The target is methylated-DNA--protein-cysteine methyltransferase from Actinomycetes: MTSTTRAHQSRDPRPRNHHTLLDSPYGELTLVATDGRLSGLYMSPHRHRPAQETFGERDATPFTEVTAQLRAYFAGELTTFDLPLHLEGTPFQRKVWELLTRIPYGETRSYGDLARELGNAGASRAVGLANGRNPVSVIVPCHRVVGADGSLTGYGGGVERKRALLAFERQGAASPADVLF

The starting design is a 64-residue minibinder: SLRALFNSGDYEAAYREFRRLFEERARENDYDGYDDEDIRDMFSLAVRDNDADLLYIFLYLFFQ

The predicted pose of the binder on its target:
Amino acid sequence: MTSTTRAHQSRDPRPRNHHTLLDSPYGELTLVATDGRLSGLYMSPHRHRPAQETFGERDATPFTEVTAQLRAYFAGELTTFDLPLHLEGTPFQRKVWELLTRIPYGETRSYGDLARELGNAGASRAVGLANGRNPVSVIVPCHRVVGADGSLTGYGGGVERKRALLAFERQGAASPADVLF
Amino acid sequence: SLRALFNSGDYEAAYREFRRLFEERARENDYDGYDDEDIRDMFSLAVRDNDADLLYIFLYLFFQ
């Protein structure tokens, strides 16, 4: 019995996934929800964007609160997201993404800082790769992690978007007289 | 071994062995969130830094 094909596939498009589109200052965002929880936020282009067919049907219903908070964030009116997330990844990736959520608005950490928090100072390069694989950009703030020298690597939406988000947050976190660029 | 190949400078063979081991670990953990570029990036970092231990970090710590 020579099997052929359909038994082997990455994830089918599942009835449990839905997606919607949201305009933003950084271009159109694709939002994906799995079982009603936000599971993806992708810019265009985005380095590790999954195949379109994995996003399920277009349906804005699960995204009412997500889009409200994203609009408030881009308006400078929200600094902390409060949304249930569905994050799929290795245990290491999920630990990294959890640490990202603890970085305050307008602040940054180095990859080495996160590696030390994980108890493995030698893991900073693995942290960088996990950071670049963050499935929910902006809300899980991978843009807030930088190299020890300030370099902007490891962001799926691209270095220019990371720079713009950091500049945006720094102005929102400080008075105009305190902004230093 | 992967370490021996890497330390001897046979990077073509070391890369093939690293890729094989990584793909095996990914299968064991039902992980498919990587592509060939990811594997190449991991290996290139170890070569850049002359750090075979980084390869083992990717093979084991990354999946914990």

The site includes target residues T90 to Q93 and a nearby helix bearing R125, A126, L129 and R133, with R47 contributed by a loop. The binder's fourth helix lays hydrophobic side chains against target F92, A126 and L129, while acidic residues in and around its third helix pair with the arginines. All structures and outcomes here are computed rather than measured, so real binding may differ. Each round makes a substitution in the parent sequence, the best design up to that point.

The first round, L61S, changes a fourth-helix leucine that rests on target F92 and N120. The substitution is predicted to be deleterious. The binder can no longer be placed reliably, perhaps because serine is too small and polar to cover the target's phenyl ring.

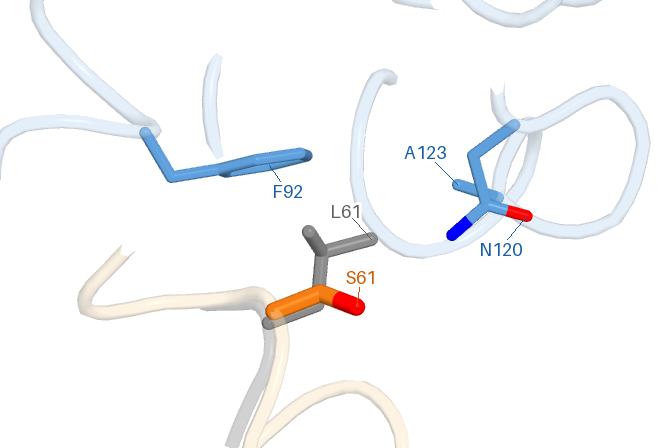
L61S beside target F92, N120 and A123, with the old side chain gray, the new one orange and target residues blue. Each close-up shows one of several predicted models, with close polar atoms joined by dashes; the text goes by what most predictions agree on, which may be fewer bonds.

On the same helix, I57N replaces an isoleucine that only grazes target G122 and A126. This is computed to be unfavorable, and the binding mode becomes uncertain. Such light contacts explain little, though the isoleucine may also support the binder's fold.

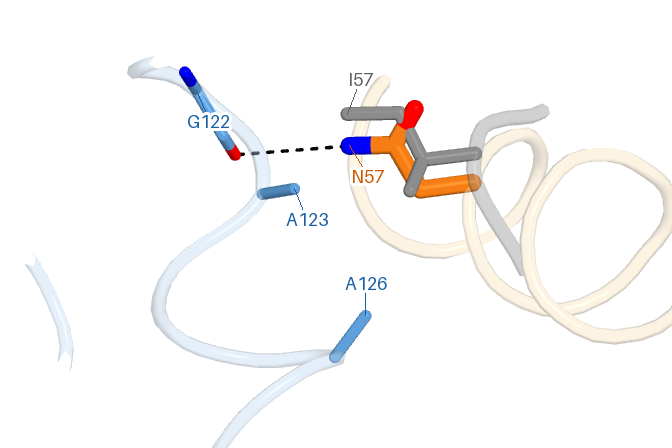
I57N with target G122, A123 and A126.

Y31H alters a binder loop tyrosine that lies against target T90 and hydrogen-bonds to Q93. The predicted effect is neutral, and the parent sequence stays. Histidine keeps the T90 contact without the hydrogen bond, suggesting that the bond contributes little.

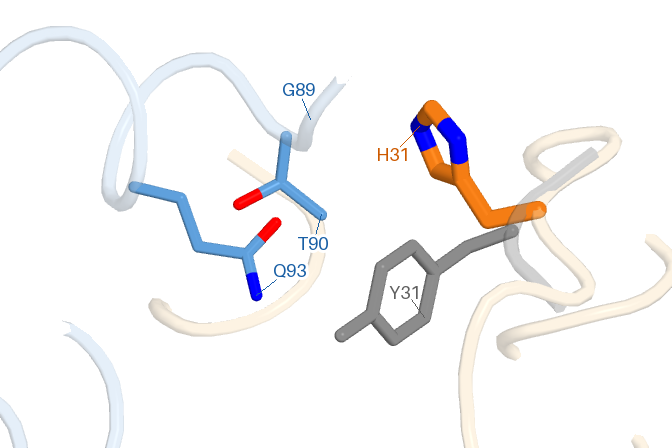
Y31H near target G89, T90 and Q93.

F63W enlarges a ring at the end of the fourth helix that just brushes target T90 and P91. It is predicted to be beneficial and enters the parent sequence. Tryptophan settles onto T90, probably because the larger ring reaches the surface more fully.

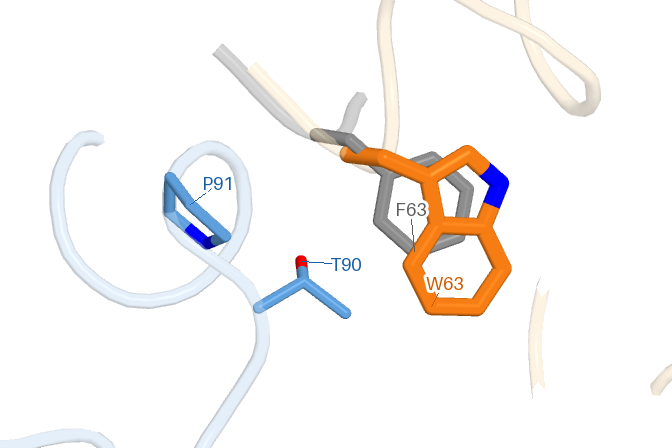
F63W beside target T90 and P91.

R48E reverses the charge of a third-helix arginine in marginal contact with target R125. Computed to be favorable, it is carried forward. The glutamate forms a salt bridge with R125, likely turning repulsion into attraction. Binder D51 gives up its own bridge to that arginine, while binder L45 and I57 gain packing against target R125 and A123, respectively.

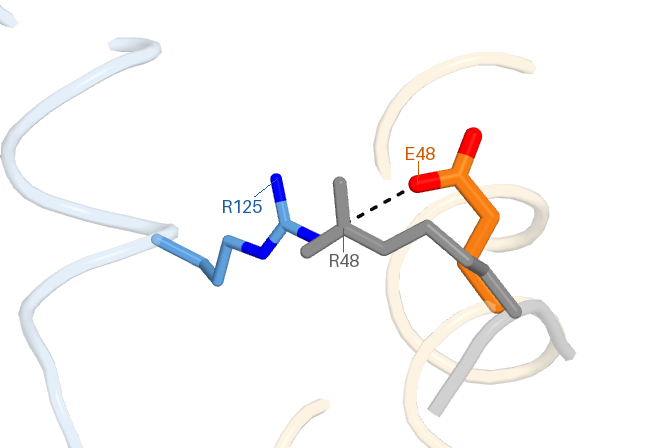
R48E with target R125.

F62L removes a fourth-helix ring that nestles among target T90, F92 and Q93, at a position whose backbone hydrogen-bonds to T90 and F92. The result is predicted to be deleterious. Leucine keeps the T90 bond and touches target F92 and A126, but loses the F92 backbone bond. New contacts elsewhere apparently cannot make up for the ring.

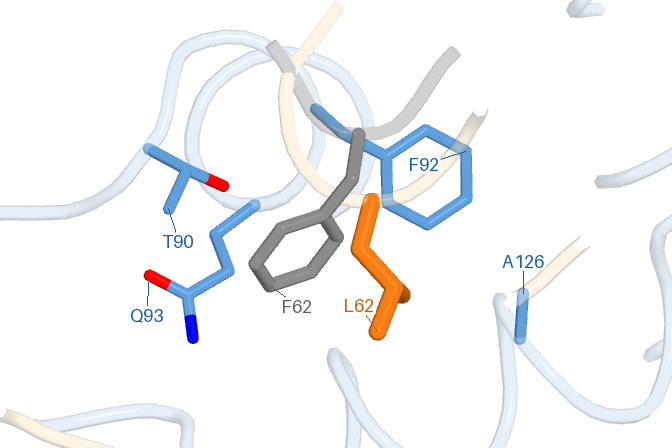
F62L among target T90, F92, Q93 and A126.

E48D shortens the binder side chain now paired with target R125. The change is computed to be unfavorable. Aspartate holds no lasting contact with the target, so the negative charge seems to need glutamate's reach.

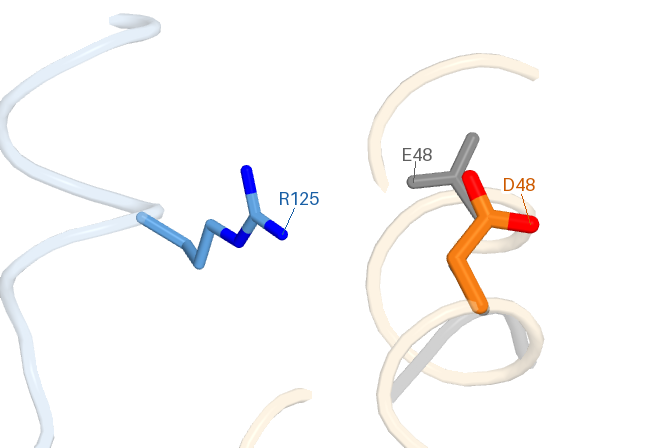
E48D beside target R125.

I57S puts serine in place of the isoleucine that now leans on target A123. It is predicted to be strongly deleterious, and no dependable complex emerges. Together with the asparagine result, this suggests that the position needs nonpolar bulk.

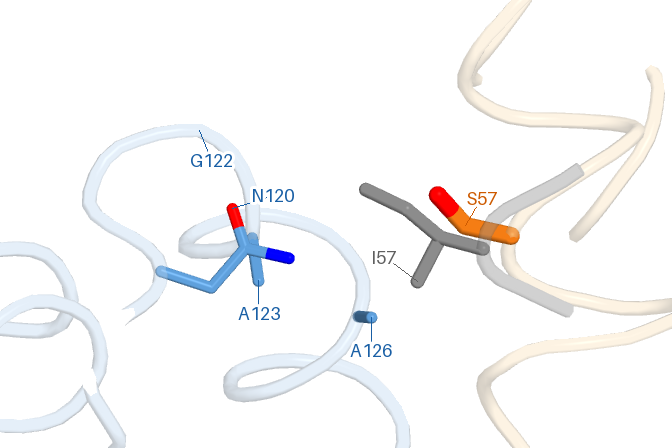
I57S with target N120, G122, A123 and A126.

F62Y adds a hydroxyl to the ring seated against target T90, F92 and Q93. This round is computed to be favorable, and tyrosine joins the parent sequence. The packing and backbone bonds persist, and a new hydrogen bond to Q93 plausibly supplies the gain.

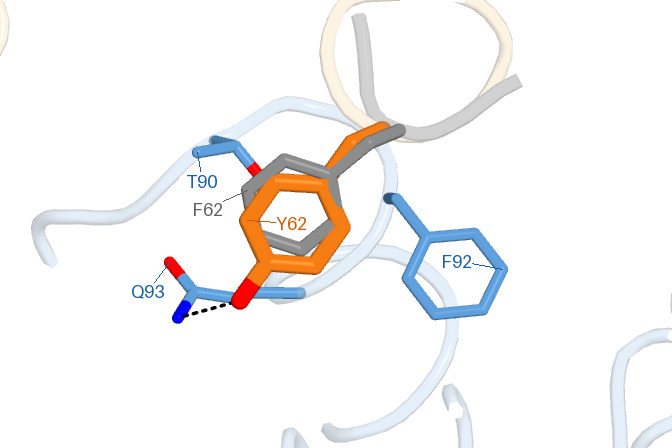
F62Y against target T90, F92 and Q93.

In the third helix, E37R reverses a charge that forms a salt bridge with target R47. The substitution is predicted to be neutral and is not kept. It leaves like charges close together, and binder D35 loses its bridge to target R133. These pairings may be exposed enough to water that they matter little.

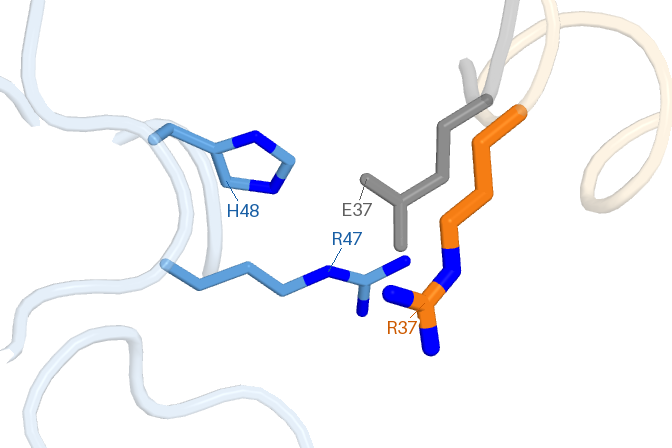
E37R near target R47 and H48.

One turn along, D41A removes another carboxylate paired with target R47. The computed effect is highly unfavorable. Alanine scarcely reaches target L129, binder E37 also lets go of R47, and binder Q64 loses a backbone hydrogen bond to target K95. D41 thus appears to be the main anchor for R47.

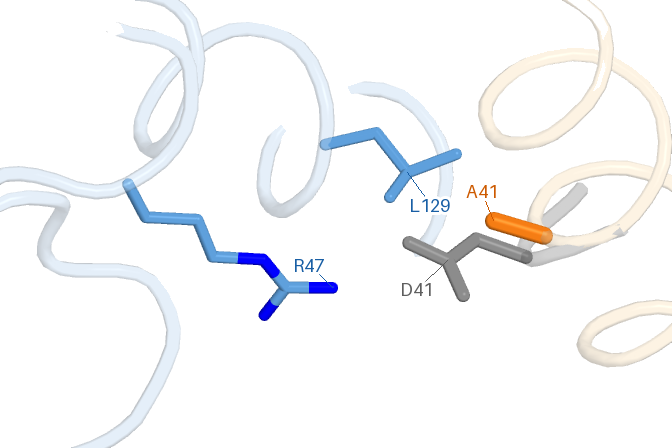
D41A with target R47 and L129.

Y31F takes the hydroxyl off the loop tyrosine, which currently covers target G89 and T90 and hydrogen-bonds to Q93. Predicted to be beneficial, it becomes part of the parent sequence. Phenylalanine retains the packing alone. As with histidine, the bond looks dispensable, and a less polar ring may be easier to bury.

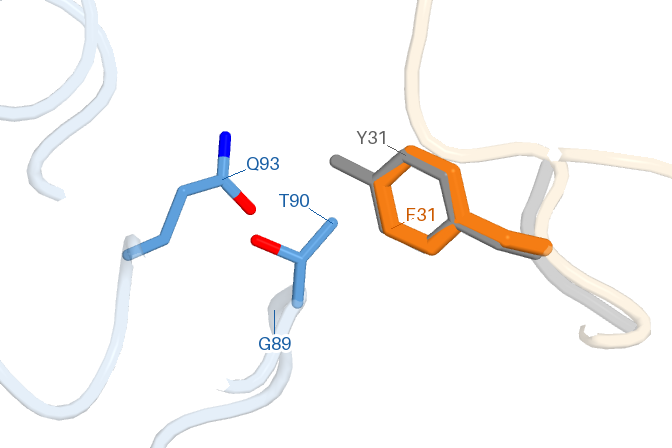
Y31F beside target G89, T90 and Q93.

Y62N swaps a small amide for the ring that contacts target T90, F92 and Q93. This is computed to be strongly unfavorable. Asparagine preserves the backbone bonds and adds a hydrogen bond to T90, but no longer packs against F92 or Q93, and binder I57 and L61 lose contacts too. The ring probably helps seat the whole helix.

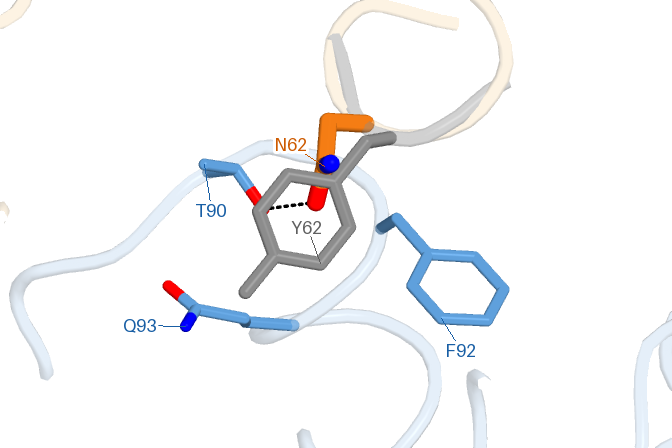
Y62N among target T90, F92 and Q93.

L45P replaces a third-helix leucine lying across target R125 and L129. A deleterious effect is predicted. Proline touches R125 but not L129, and with no backbone amide hydrogen it may also disturb the helix.

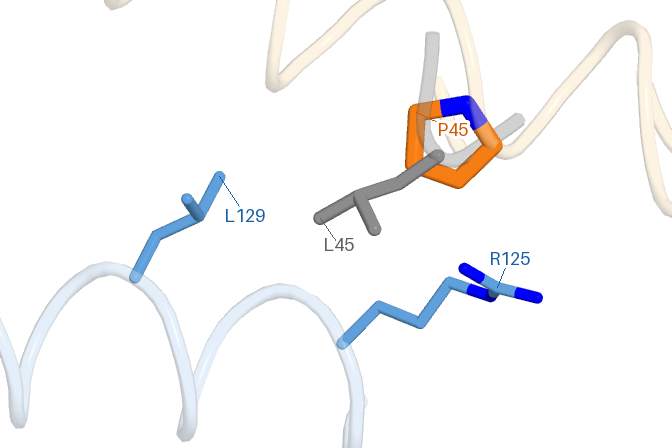
L45P with target R125 and L129.

W63F restores the starting residue where tryptophan rests on target T90. The reversion is computed to be unfavorable. Phenylalanine still meets T90, but binder Y62 loses its backbone bond to target F92, hinting that the larger ring steadies the end of the helix.

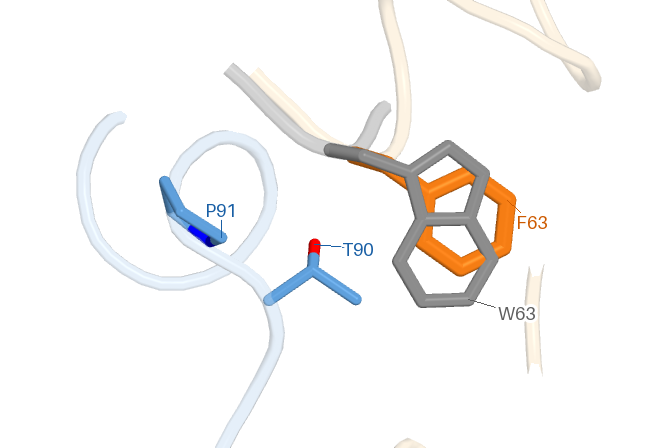
W63F near target T90 and P91.

Y62L exchanges the tyrosine bound to target T90, F92 and Q93 for an aliphatic side chain. It is predicted to be markedly deleterious. Leucine retains only packing against F92, and despite some new contacts elsewhere, binder F31, E48 and I57 lose their hold on target G89, R125 and A123, respectively. Again, an aromatic ring here seems to organize the wider interface.

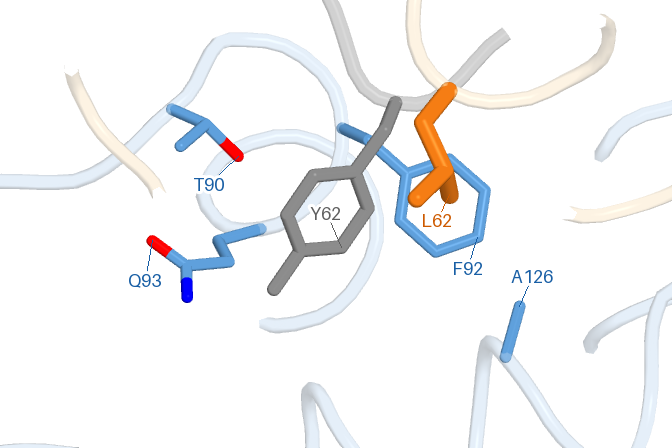
Y62L with target T90, F92, Q93 and A126.

F31K introduces lysine where the binder's loop ring covers target G89 and T90. The outcome is computed to be very unfavorable. Lysine merely skims G89, presumably because a flexible, charged chain cannot offer the flat face that histidine, tyrosine and phenylalanine share.

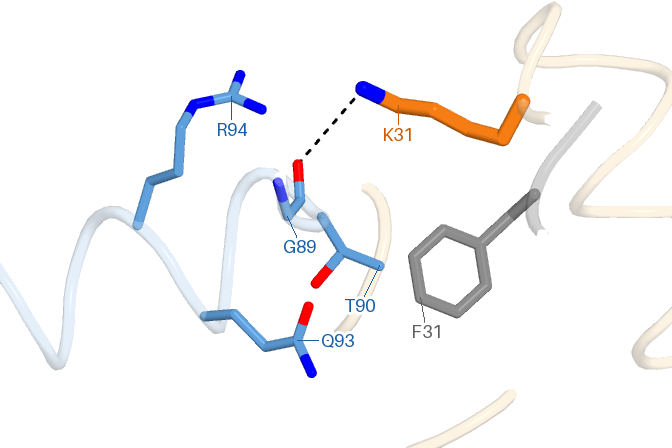
F31K near target G89, T90, Q93 and R94.

D49Q neutralizes a third-helix aspartate that forms a salt bridge with target R125. The substitution is predicted to be severely deleterious. No well-defined binding mode remains, which suggests that this charge pair is central even with binder E48 next door.

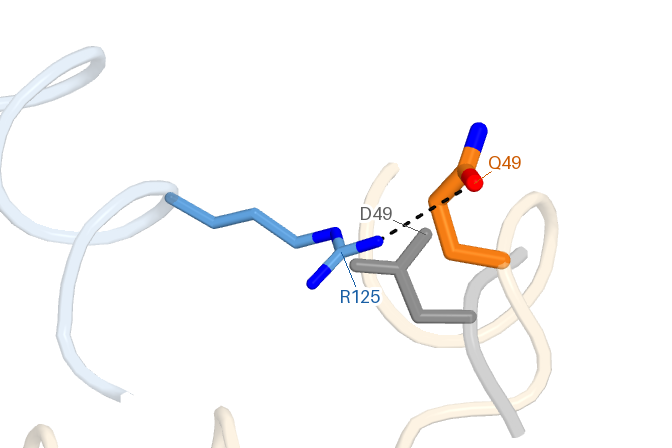
D49Q beside target R125.

The best design overall carries Y31F+R48E+F62Y+F63W, is computed to be far more favorable than the start, and has a confidently modelled interface: SLRALFNSGDYEAAYREFRRLFEERARENDFDGYDDEDIRDMFSLAVEDNDADLLYIFLYLYWQ

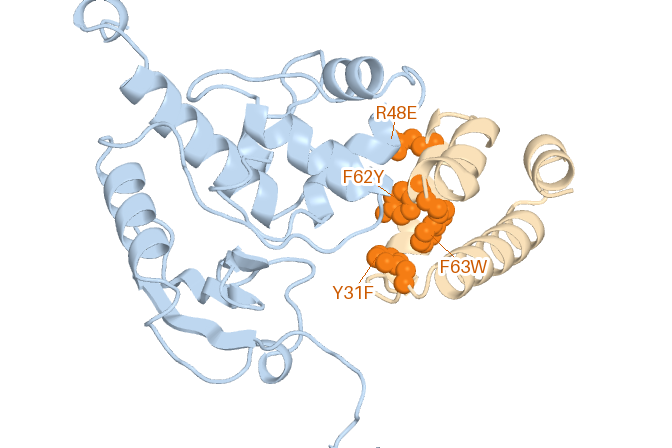
The final complex, with the target pale blue, the binder pale orange and the side chains that differ from the start as orange spheres.

The predictions favor a binder that presents aromatic rings to the target's G89 to Q93 segment. Binder position 62 does best with tyrosine, which combines packing with backbone and side-chain hydrogen bonds, supported by phenylalanine at 31 and tryptophan at 63. Nonpolar side chains are preferred at binder positions 45, 57 and 61, facing target L129, A123 and F92, respectively. The target's arginines call for well-placed acids, above all binder D41 for R47 and binder D49 for R125, with a glutamate at 48 long enough to join in. The charge at binder position 37 appears to matter little. The changes to avoid, on these predictions, are nonaromatic residues at binder positions 31 and 62, small polar residues at 57 and 61, proline at 45, arginine or aspartate at 48, and loss of the negative charge at 41 or 49.